A histidine on one strand of the target, a bacterial SnoaL-like domain-containing protein, stands out in a largely hydrophobic site, where it hydrogen-bonds to the backbone of the starting nanobody. All structures and outcomes here are computed, so experiments could tell a different story.

Target: MSTEQLMQRFAAALETDISILKELCSENCKLWHSNDNVWMEQRPALEAFMVAQQAGMIPKFDEVRTMATANGFLAQTSLTMPKIGKIHALQLMTVKDGRISSIEEYIGPEMDLAARLAEA

Starting nanobody: QVQLQESGGGLVQPGGSLRLSCAASGSNYIVYLMGWYRQAPGKQREQVATINLLRITNYADSVKGRFTISRDNAKNTVYLQMNSLKPEDTAVYYCNARSILTLFVLFDSWGQGTQVTVSS

Computed backbone of the complex, before any changes:
């Protein structure tokens, strides 16, 4: 599967059915998050998201953009969570043999950094 | 992030029943999986029962047919009905909640534990 096809199907999966990522990701796909700097198996996180989406608990994404990179593609995503507010995230996908082999997720909740620093 | 409040432990005679409950507060996160784990003195913590948002359950073999897990999704509250209790069920029982925040961020929350003692 080409990187352009992967990008298109990834964006569609977020909107409609995240289980499509089972086809797009390798069985041993790895996942990393900026919030804790921990690598884990991607499949358990995918299964958790599938359950939440199927239960109707995932809000609609405010924005989804994709961009090709030298080793795969990037997704820039935004969504609004109750109480937490708006979260901007960036997922860096590495593609190997036509499948996503790793995802590094950078998470940026909206915040007034100047106000936060003044409190310190 | 997710606070867990456990209740329902105590002392009971063999063959008796107890009902544990655990409420997750801070529920603006999606709590996709809740469950009970237990730890007897000198033993490793073991999974007793889990239940997801779709009410799909999993039980340890040692409790099948005697314990029933259920969930109120509106309250993010999990219950463990424990029937036909045996001395071997004596342990500290811990509530666990697994949550998602964004596309793939997972995190665990644990309760402080509640003692269940089964003795004559």
């Amino acid at each position: 599967m080409s990187t352009e096809q992967l990008m298109q199907r990834f964006a569609a999966a977020l909107e409609t059915d995240i289980s499509i990522l089972k086809e797009l990701c390798s069985e041993n796909c790895k996942l990393w998050h900026s919030n804790d700097n921990v690598w884990m198996e991607q499949r358990p996180a995918l299964e958790a998201f599938m359950v939440a989406q199927q239960a109707g608990m995932i809000p609609k994404f405010d924005e989804v953009r994709t961009m090709a990179t030298a080793n795969g593609f990037l997704a820039q995503t935004s969504l609004t969570m109750p109480k937490i507010g708006k979260i901007h995230a960036l997922q860096l996908m590495t593609v190997k043999d036509g499948r996503i082999s790793s995802i590094e997720e950078y998470i940026g909740p909206e915040m007034d950094l100047a106000a936060r620093l003044a409190e310190a | 992030q997710v606070q867990l409040q456990e209740s329902g432990g105590g002392l009971v005679q063999p063959g008796g029943s107890l009902r544990l409950s655990c409420a997750a507060s801070g529920s603006n996160y999606i709590v996709y999986l809740m469950g009970w784990y237990r730890q007897a003195p000198g033993k490793q913590r073991e999974q007793v029962a889990t239940i997801n948002l779709l009410r799909i359950t999993n039980y340890a073999d040692s409790v099948k047919g005697r314990f029933t897990i259920s969930r109120d999704n509106a309250k993010n509250t999990v219950y463990l009905q424990m029937n036909s209790l045996k001395p071997e069920d004596t342990a500290v029982y811990y509530c666990n909640a697994r949550s998602i925040l964004t596309l793939f961020v997972l995190f665990d929350s644990w309760g402080q534990g509640t003692q269940v003692t089964v003795s004559s």

Numbering runs sequentially along each chain, without an antibody scheme. Every substitution is in the nanobody, and the residues it touches belong to the target.

Where does Ile30Lys stand relative to the starting design? In CDR1, Ile30 rests against target Ala52, Met57 and Met81. The candidate is predicted to fall far behind. It cannot be placed reliably, and the likely problem is a charge in a greasy patch.

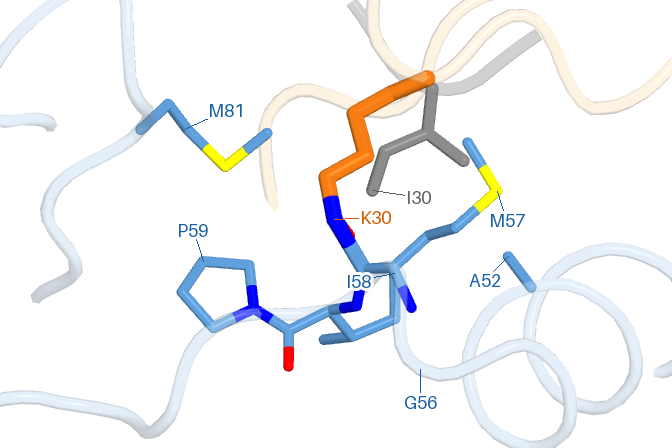
Ile30Lys near target Ala52, Met57 and Met81, with the old side chain gray, the new one orange and target residues blue. Only one of the repeated predictions is pictured each time, with dashes for its possible hydrogen bonds; the text goes by what most predictions agree on, which may be fewer bonds.

Is Asn28Val+Leu53Phe an improvement? Asn28 touches target Pro82 and Lys83, while Leu53 in CDR2 meets Val51, Ala52 and Ala55. No, it is a predicted step backward. Its pose is uncertain, and neither substitution can be singled out.

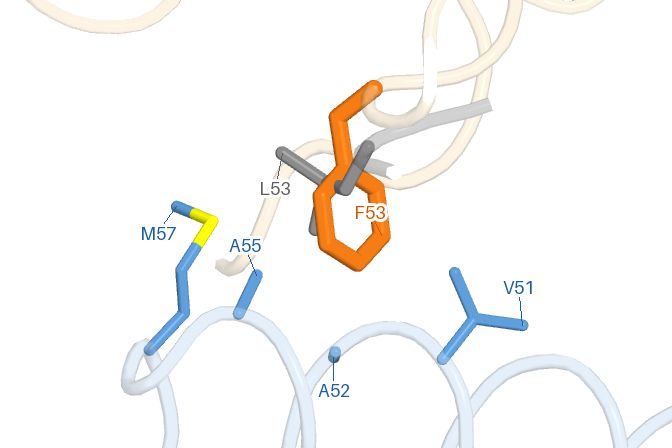
Leu53Phe with target Val51, Ala52, Ala55 and Met57.

What is the likely effect of Asn52Gly? The nanobody's Asn52 lies against target Val51. A loss in binding is predicted, and no dependable pose emerges. Glycine gives up the side chain and may also loosen CDR2.

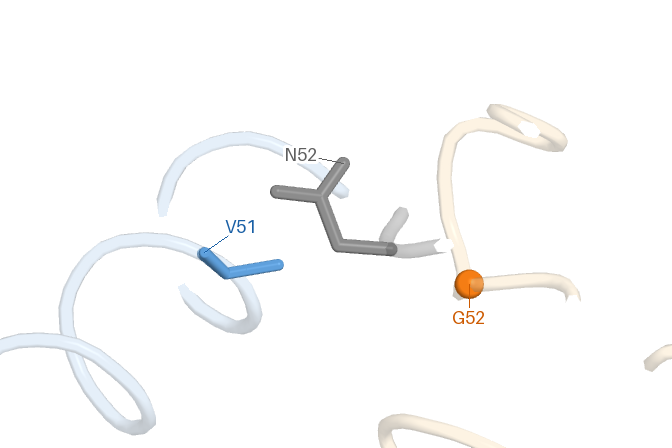
Asn52Gly beside target Val51.

Does binding survive Asn28Ser+Leu103Phe intact? Asn28 borders target Pro82 and Lys83, and Leu103 in CDR3 reaches Leu14, Phe49 and Gln91. Yes, and it is predicted to improve, making this the best design so far. Ser28 touches Ile84, while Phe103 meets Phe61, Thr77, Leu79, Ala89 and Glu105. The ring may fill the pocket more fully, though the substitutions share the credit.

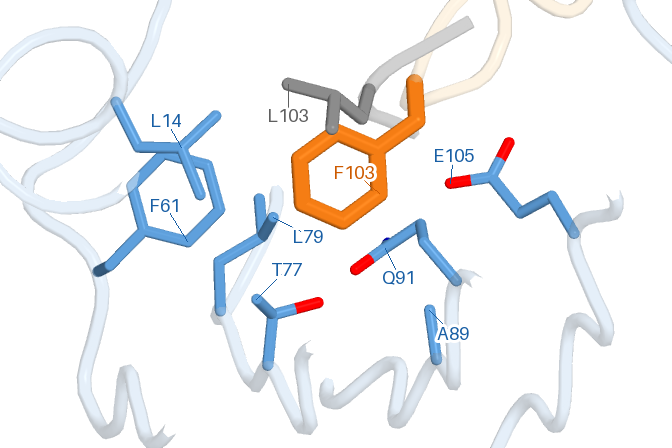
Leu103Phe among target Leu14, Phe61, Thr77, Leu79, Ala89 and Glu105.

Is binding impaired by Leu53Tyr+Leu54Ile+Phe103Leu+Val105His? The two leucines cover target Val51, Gln54 and Ala55, Phe103 occupies the pocket by Phe61, and Val105 touches His33 and Ile107. Yes, it is predicted to be severely impaired. Larger side chains at 53 and 105 could crowd the interface, but without a trustworthy pose the cause stays open.

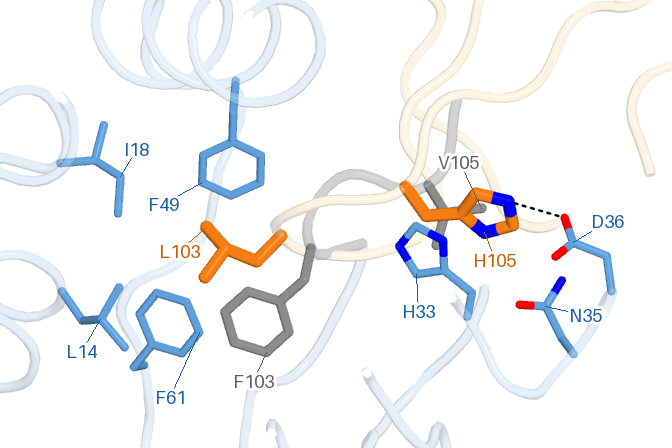
Phe103Leu and Val105His near target Leu14, His33, Asn35, Phe49 and Phe61.

Where does Ile100Thr+Phe103Leu+Val105Thr+Leu106Ile stand? Ile100 touches target Ala48 and Phe49, Phe103 sits by Phe61 and Leu79, Val105 meets His33 and Ile107, and Leu106 rests on Ala45. It is predicted to trail the best design so far. Thr100 only grazes Ala48, Leu103 returns to its original partners, Thr105 keeps just His33, and Ile106 adds Pro44. The nanobody's Phe104 also loses Leu46 and Phe49. Thinner hydrophobic packing may explain the combined loss.

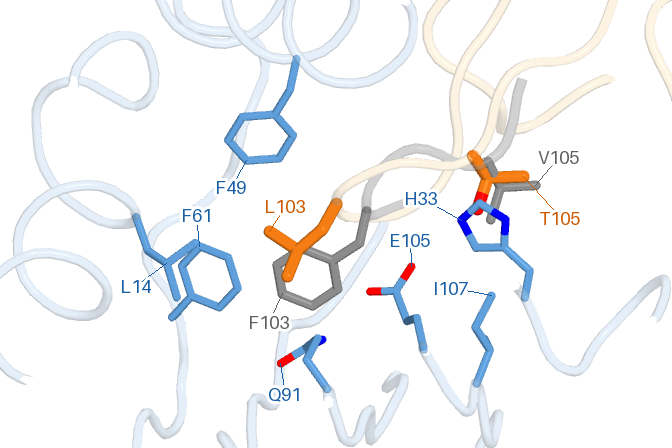
Phe103Leu and Val105Thr with target Leu14, His33, Phe49, Gln91 and Glu105.

Is Ile30Leu+Leu101Val+Phe103Asp+Leu106Phe an improvement? Ile30 meets target Ala52, Met57 and Met81, Leu101 brushes Met81 and Ile84, Phe103 fills the Phe61 pocket, and Leu106 touches Ala45. No, the prediction is a large step backward, with no reliable placement. Burying aspartate near target Glu105 is a plausible cost, although the other substitutions may contribute.

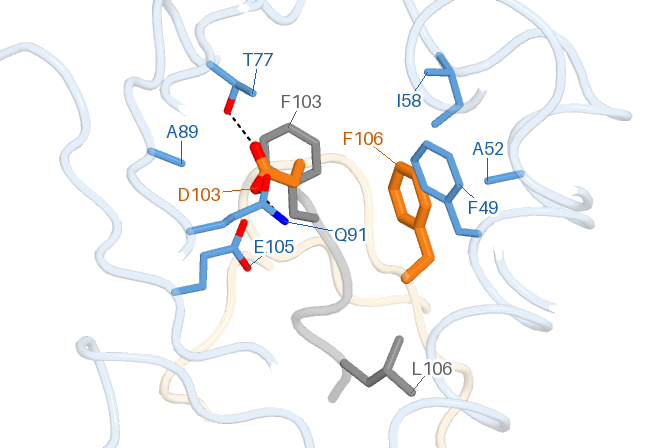
Phe103Asp and Leu106Phe near target Phe49, Thr77, Gln91 and Glu105.

What is the likely effect of Phe104Arg? Phe104 nestles among target Leu31, Ala45, Leu46 and Phe49. Binding is expected to weaken. Arginine keeps Leu31 and Ala45, touches His33 and forms a backbone hydrogen bond with it, but loses Leu46 and Phe49. A charged, flexible chain probably fills this hydrophobic space less well than a ring.

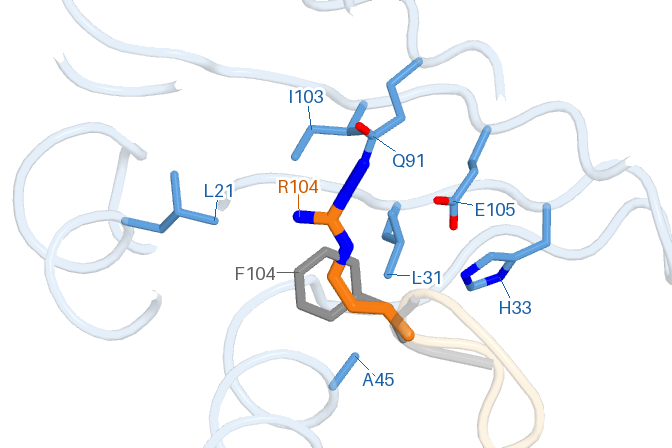
Phe104Arg among target Leu21, Leu31, His33 and Ala45.

Does binding survive Ile30Met intact? Ile30 bridges target Ala52, Met57 and Met81. No, it weakens in the prediction. Methionine keeps Met57 and reaches Ile58 but leaves Ala52 and Met81, which suggests that hydrophobicity alone is not enough here.

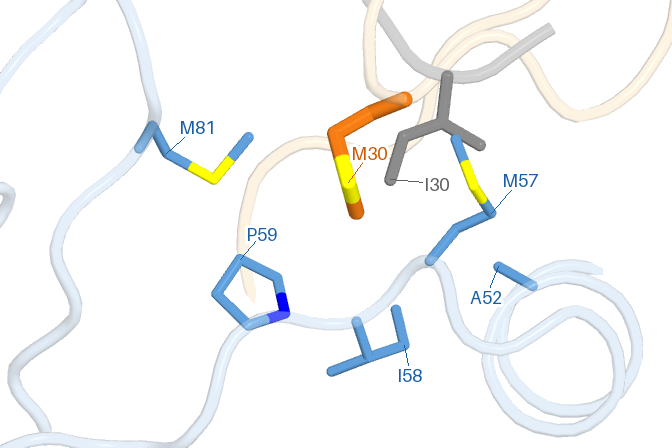
Ile30Met with target Ala52, Met57, Ile58 and Met81.

Is binding impaired by Ile30Leu alone? The isoleucine again starts against target Ala52, Met57 and Met81. Yes, modelled binding is impaired. Leucine holds only Met57. Since these side chains are isomers, the patch appears to prefer isoleucine's branch close to the backbone.

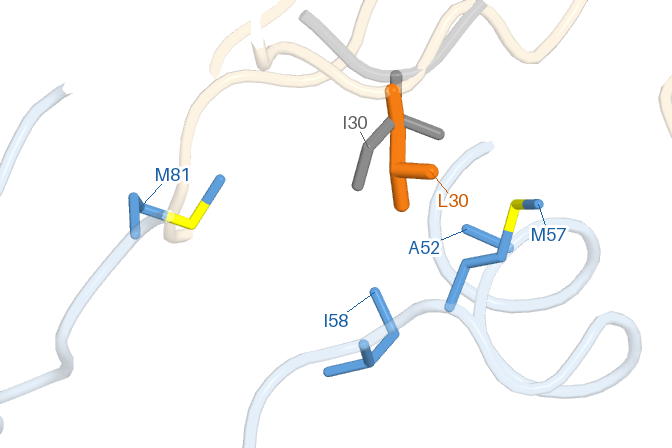
Ile30Leu with target Ala52, Met57, Ile58 and Met81.

Where does Thr102Val stand? Thr102 lies against target Ile87. The candidate is predicted to move ahead and becomes the best design so far. Valine keeps that contact, and neighbouring Phe103 gains target Phe49. Swapping a hydroxyl for a methyl preserves the shape and probably suits the nonpolar surroundings better.

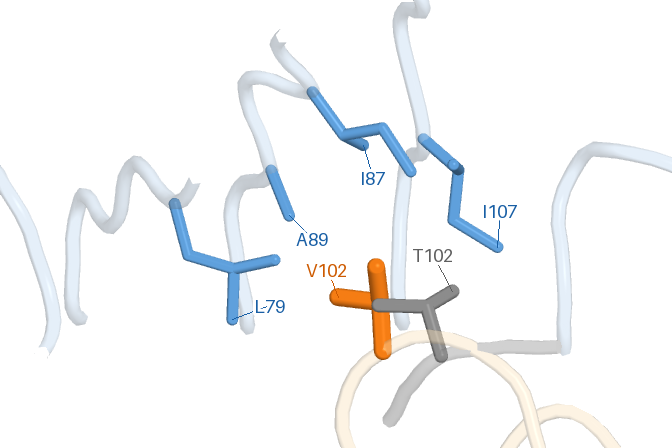
Thr102Val near target Leu79, Ile87, Ala89 and Ile107.

Is Leu106Ala an improvement? Leu106 leans on target Ala45. No, predicted binding drops sharply. Alanine makes no lasting contact and seems too short to reach the helix, so even a modest-looking contact can matter.

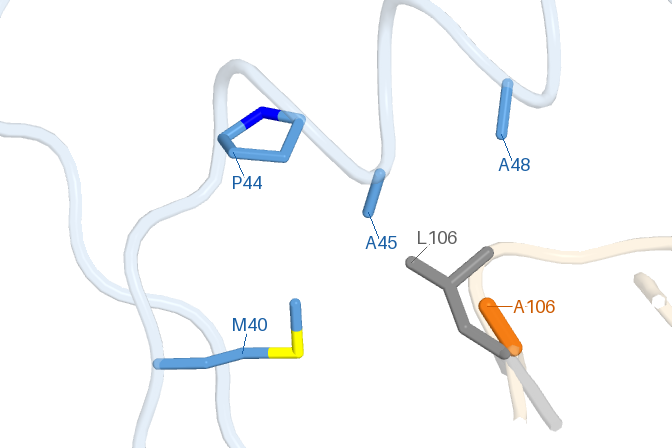
Leu106Ala near target Met40, Pro44, Ala45 and Ala48.

What is the likely effect of Ser28Ile+Tyr29Gly+Phe103Leu+Val105Thr? Ser28 hydrogen-bonds to the backbone of target Pro82 and touches Lys83, while Tyr29 meets Ile84. Phe103 sits among Leu14, Phe49 and Phe61, and Val105 touches His33 and Ile107. A gain in binding is predicted, and all four substitutions are carried forward. Ile28 and Gly29 only skim the target, but nanobody Ser27 picks up Lys83. Leu103 keeps most of the pocket, adds Phe10 and makes a backbone hydrogen bond with target Glu105. Thr105 bonds to that glutamate through both backbone and side chain. These bonds may help, but the same substitutions at 103 and 105 appeared in an earlier losing candidate, so context seems to matter.

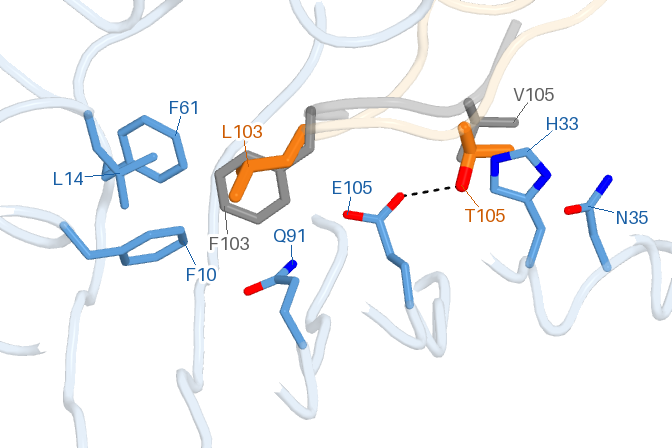
Phe103Leu and Val105Thr with target Phe10, Leu14, His33, Phe61 and Glu105.

Does binding survive Tyr32Arg intact? Tyr32 in CDR1 rests on target Ala48. No, it is predicted to weaken greatly. Arginine still touches Ala48, but nanobody Ser27, Ile30 and Ile100 lose Lys83, Ala52 and Phe49 respectively. The tyrosine ring may brace the surrounding loops.

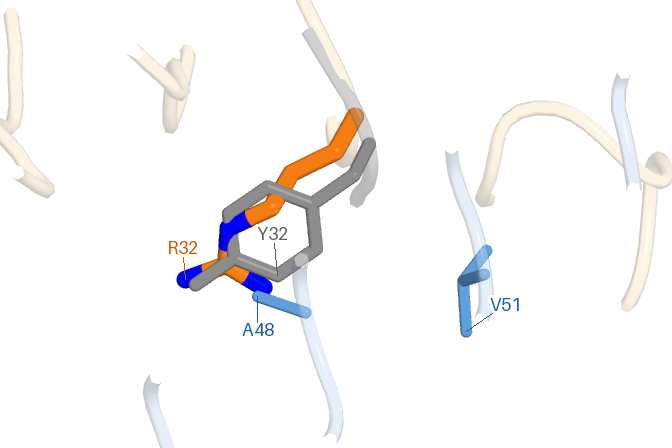
Tyr32Arg beside target Ala48 and Val51.

Is binding impaired by Leu54Ser+Leu103Thr? Leu54 covers target Gln54 and Ala55, and Leu103 fills the pocket lined by Phe10, Leu14, Phe49 and Phe61. Yes, the predicted damage is heavy. Ser54 has no stable partner, while Thr103 keeps Phe49 and hydrogen-bonds to Gln91 but leaves the rest. That bond apparently cannot repay the packing lost across both positions.

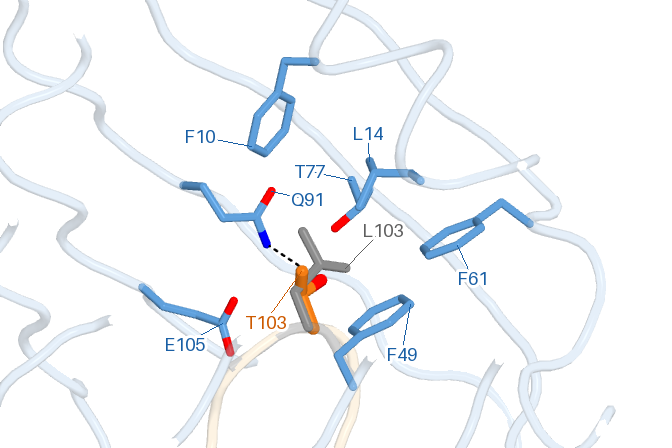
Leu103Thr among target Phe10, Leu14, Phe49, Phe61 and Gln91.

Where does Gly29Lys stand? Gly29 lightly brushes target Met81 and Ile84. It is predicted to fall behind the best design so far. Lysine only grazes Ile84, and farther off, nanobody Leu106 loses Met40 while Thr105 gains Ile107. These small shifts do not clearly explain the loss.

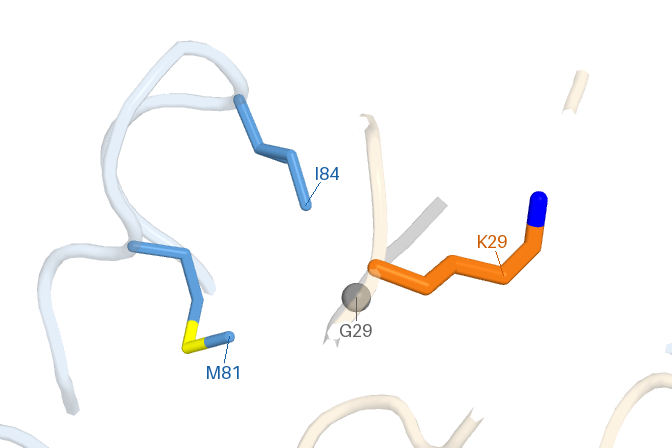
Gly29Lys near target Met81 and Ile84.

Is Leu106Ile an improvement? Leu106 now touches target Met40 and Ala45. No, it is predicted to be on par and is not kept. Isoleucine retains both and adds Pro44, with mixed gains and losses elsewhere. Either branched side chain seems large enough here.

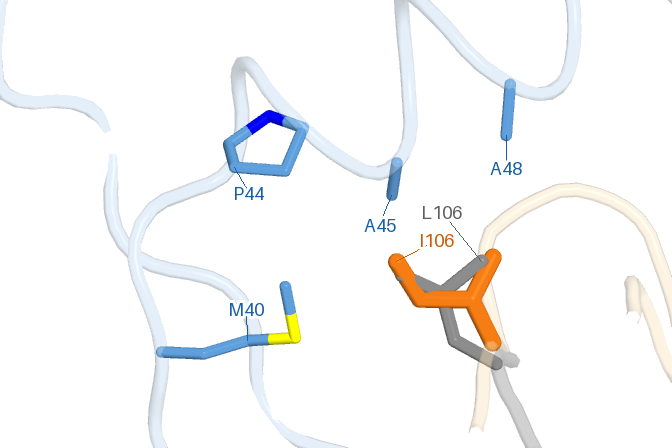
Leu106Ile with target Met40, Pro44, Ala45 and Ala48.

Which design is best overall? It is the one made by Ser28Ile+Tyr29Gly+Phe103Leu+Val105Thr, which differs from the start by Asn28Ile+Tyr29Gly+Thr102Val+Val105Thr. It is predicted to bind far better than the starting nanobody, with a confidently modelled interface.

Final nanobody: QVQLQESGGGLVQPGGSLRLSCAASGSIGIVYLMGWYRQAPGKQREQVATINLLRITNYADSVKGRFTISRDNAKNTVYLQMNSLKPEDTAVYYCNARSILVLFTLFDSWGQGTQVTVSS

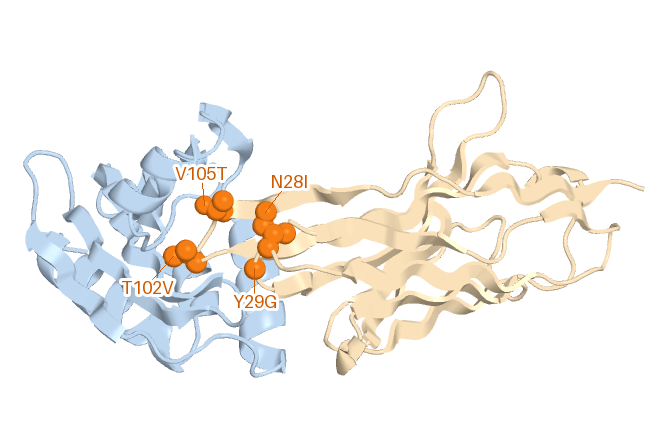
The whole final complex, with the target pale blue, the nanobody pale orange and side chains that differ from the start as orange spheres.

What does this target want from a binder? The predictions favor a hydrophobic CDR3: valine at 102 against target Ile87, leucine or phenylalanine at 103 in the Phe61 pocket, phenylalanine at 104 by Leu31, and leucine or isoleucine at 106 over Ala45. Backbone hydrogen bonds to target His33 and Glu105 accompany this packing, and threonine at 105 can add a side-chain bond to the glutamate, though its benefit is never tested alone.

In the other loops, the predictions favor isoleucine at 30, tyrosine at 32 and asparagine over glycine at 52. The leucines at 53 and 54 and Ile100 also line the target's helix, but are changed only in combinations. The substitutions to avoid are those that put charge at 29, 30, 32 or 104, reshape Ile30 or shorten Leu106, and probably those that make 103 small and polar.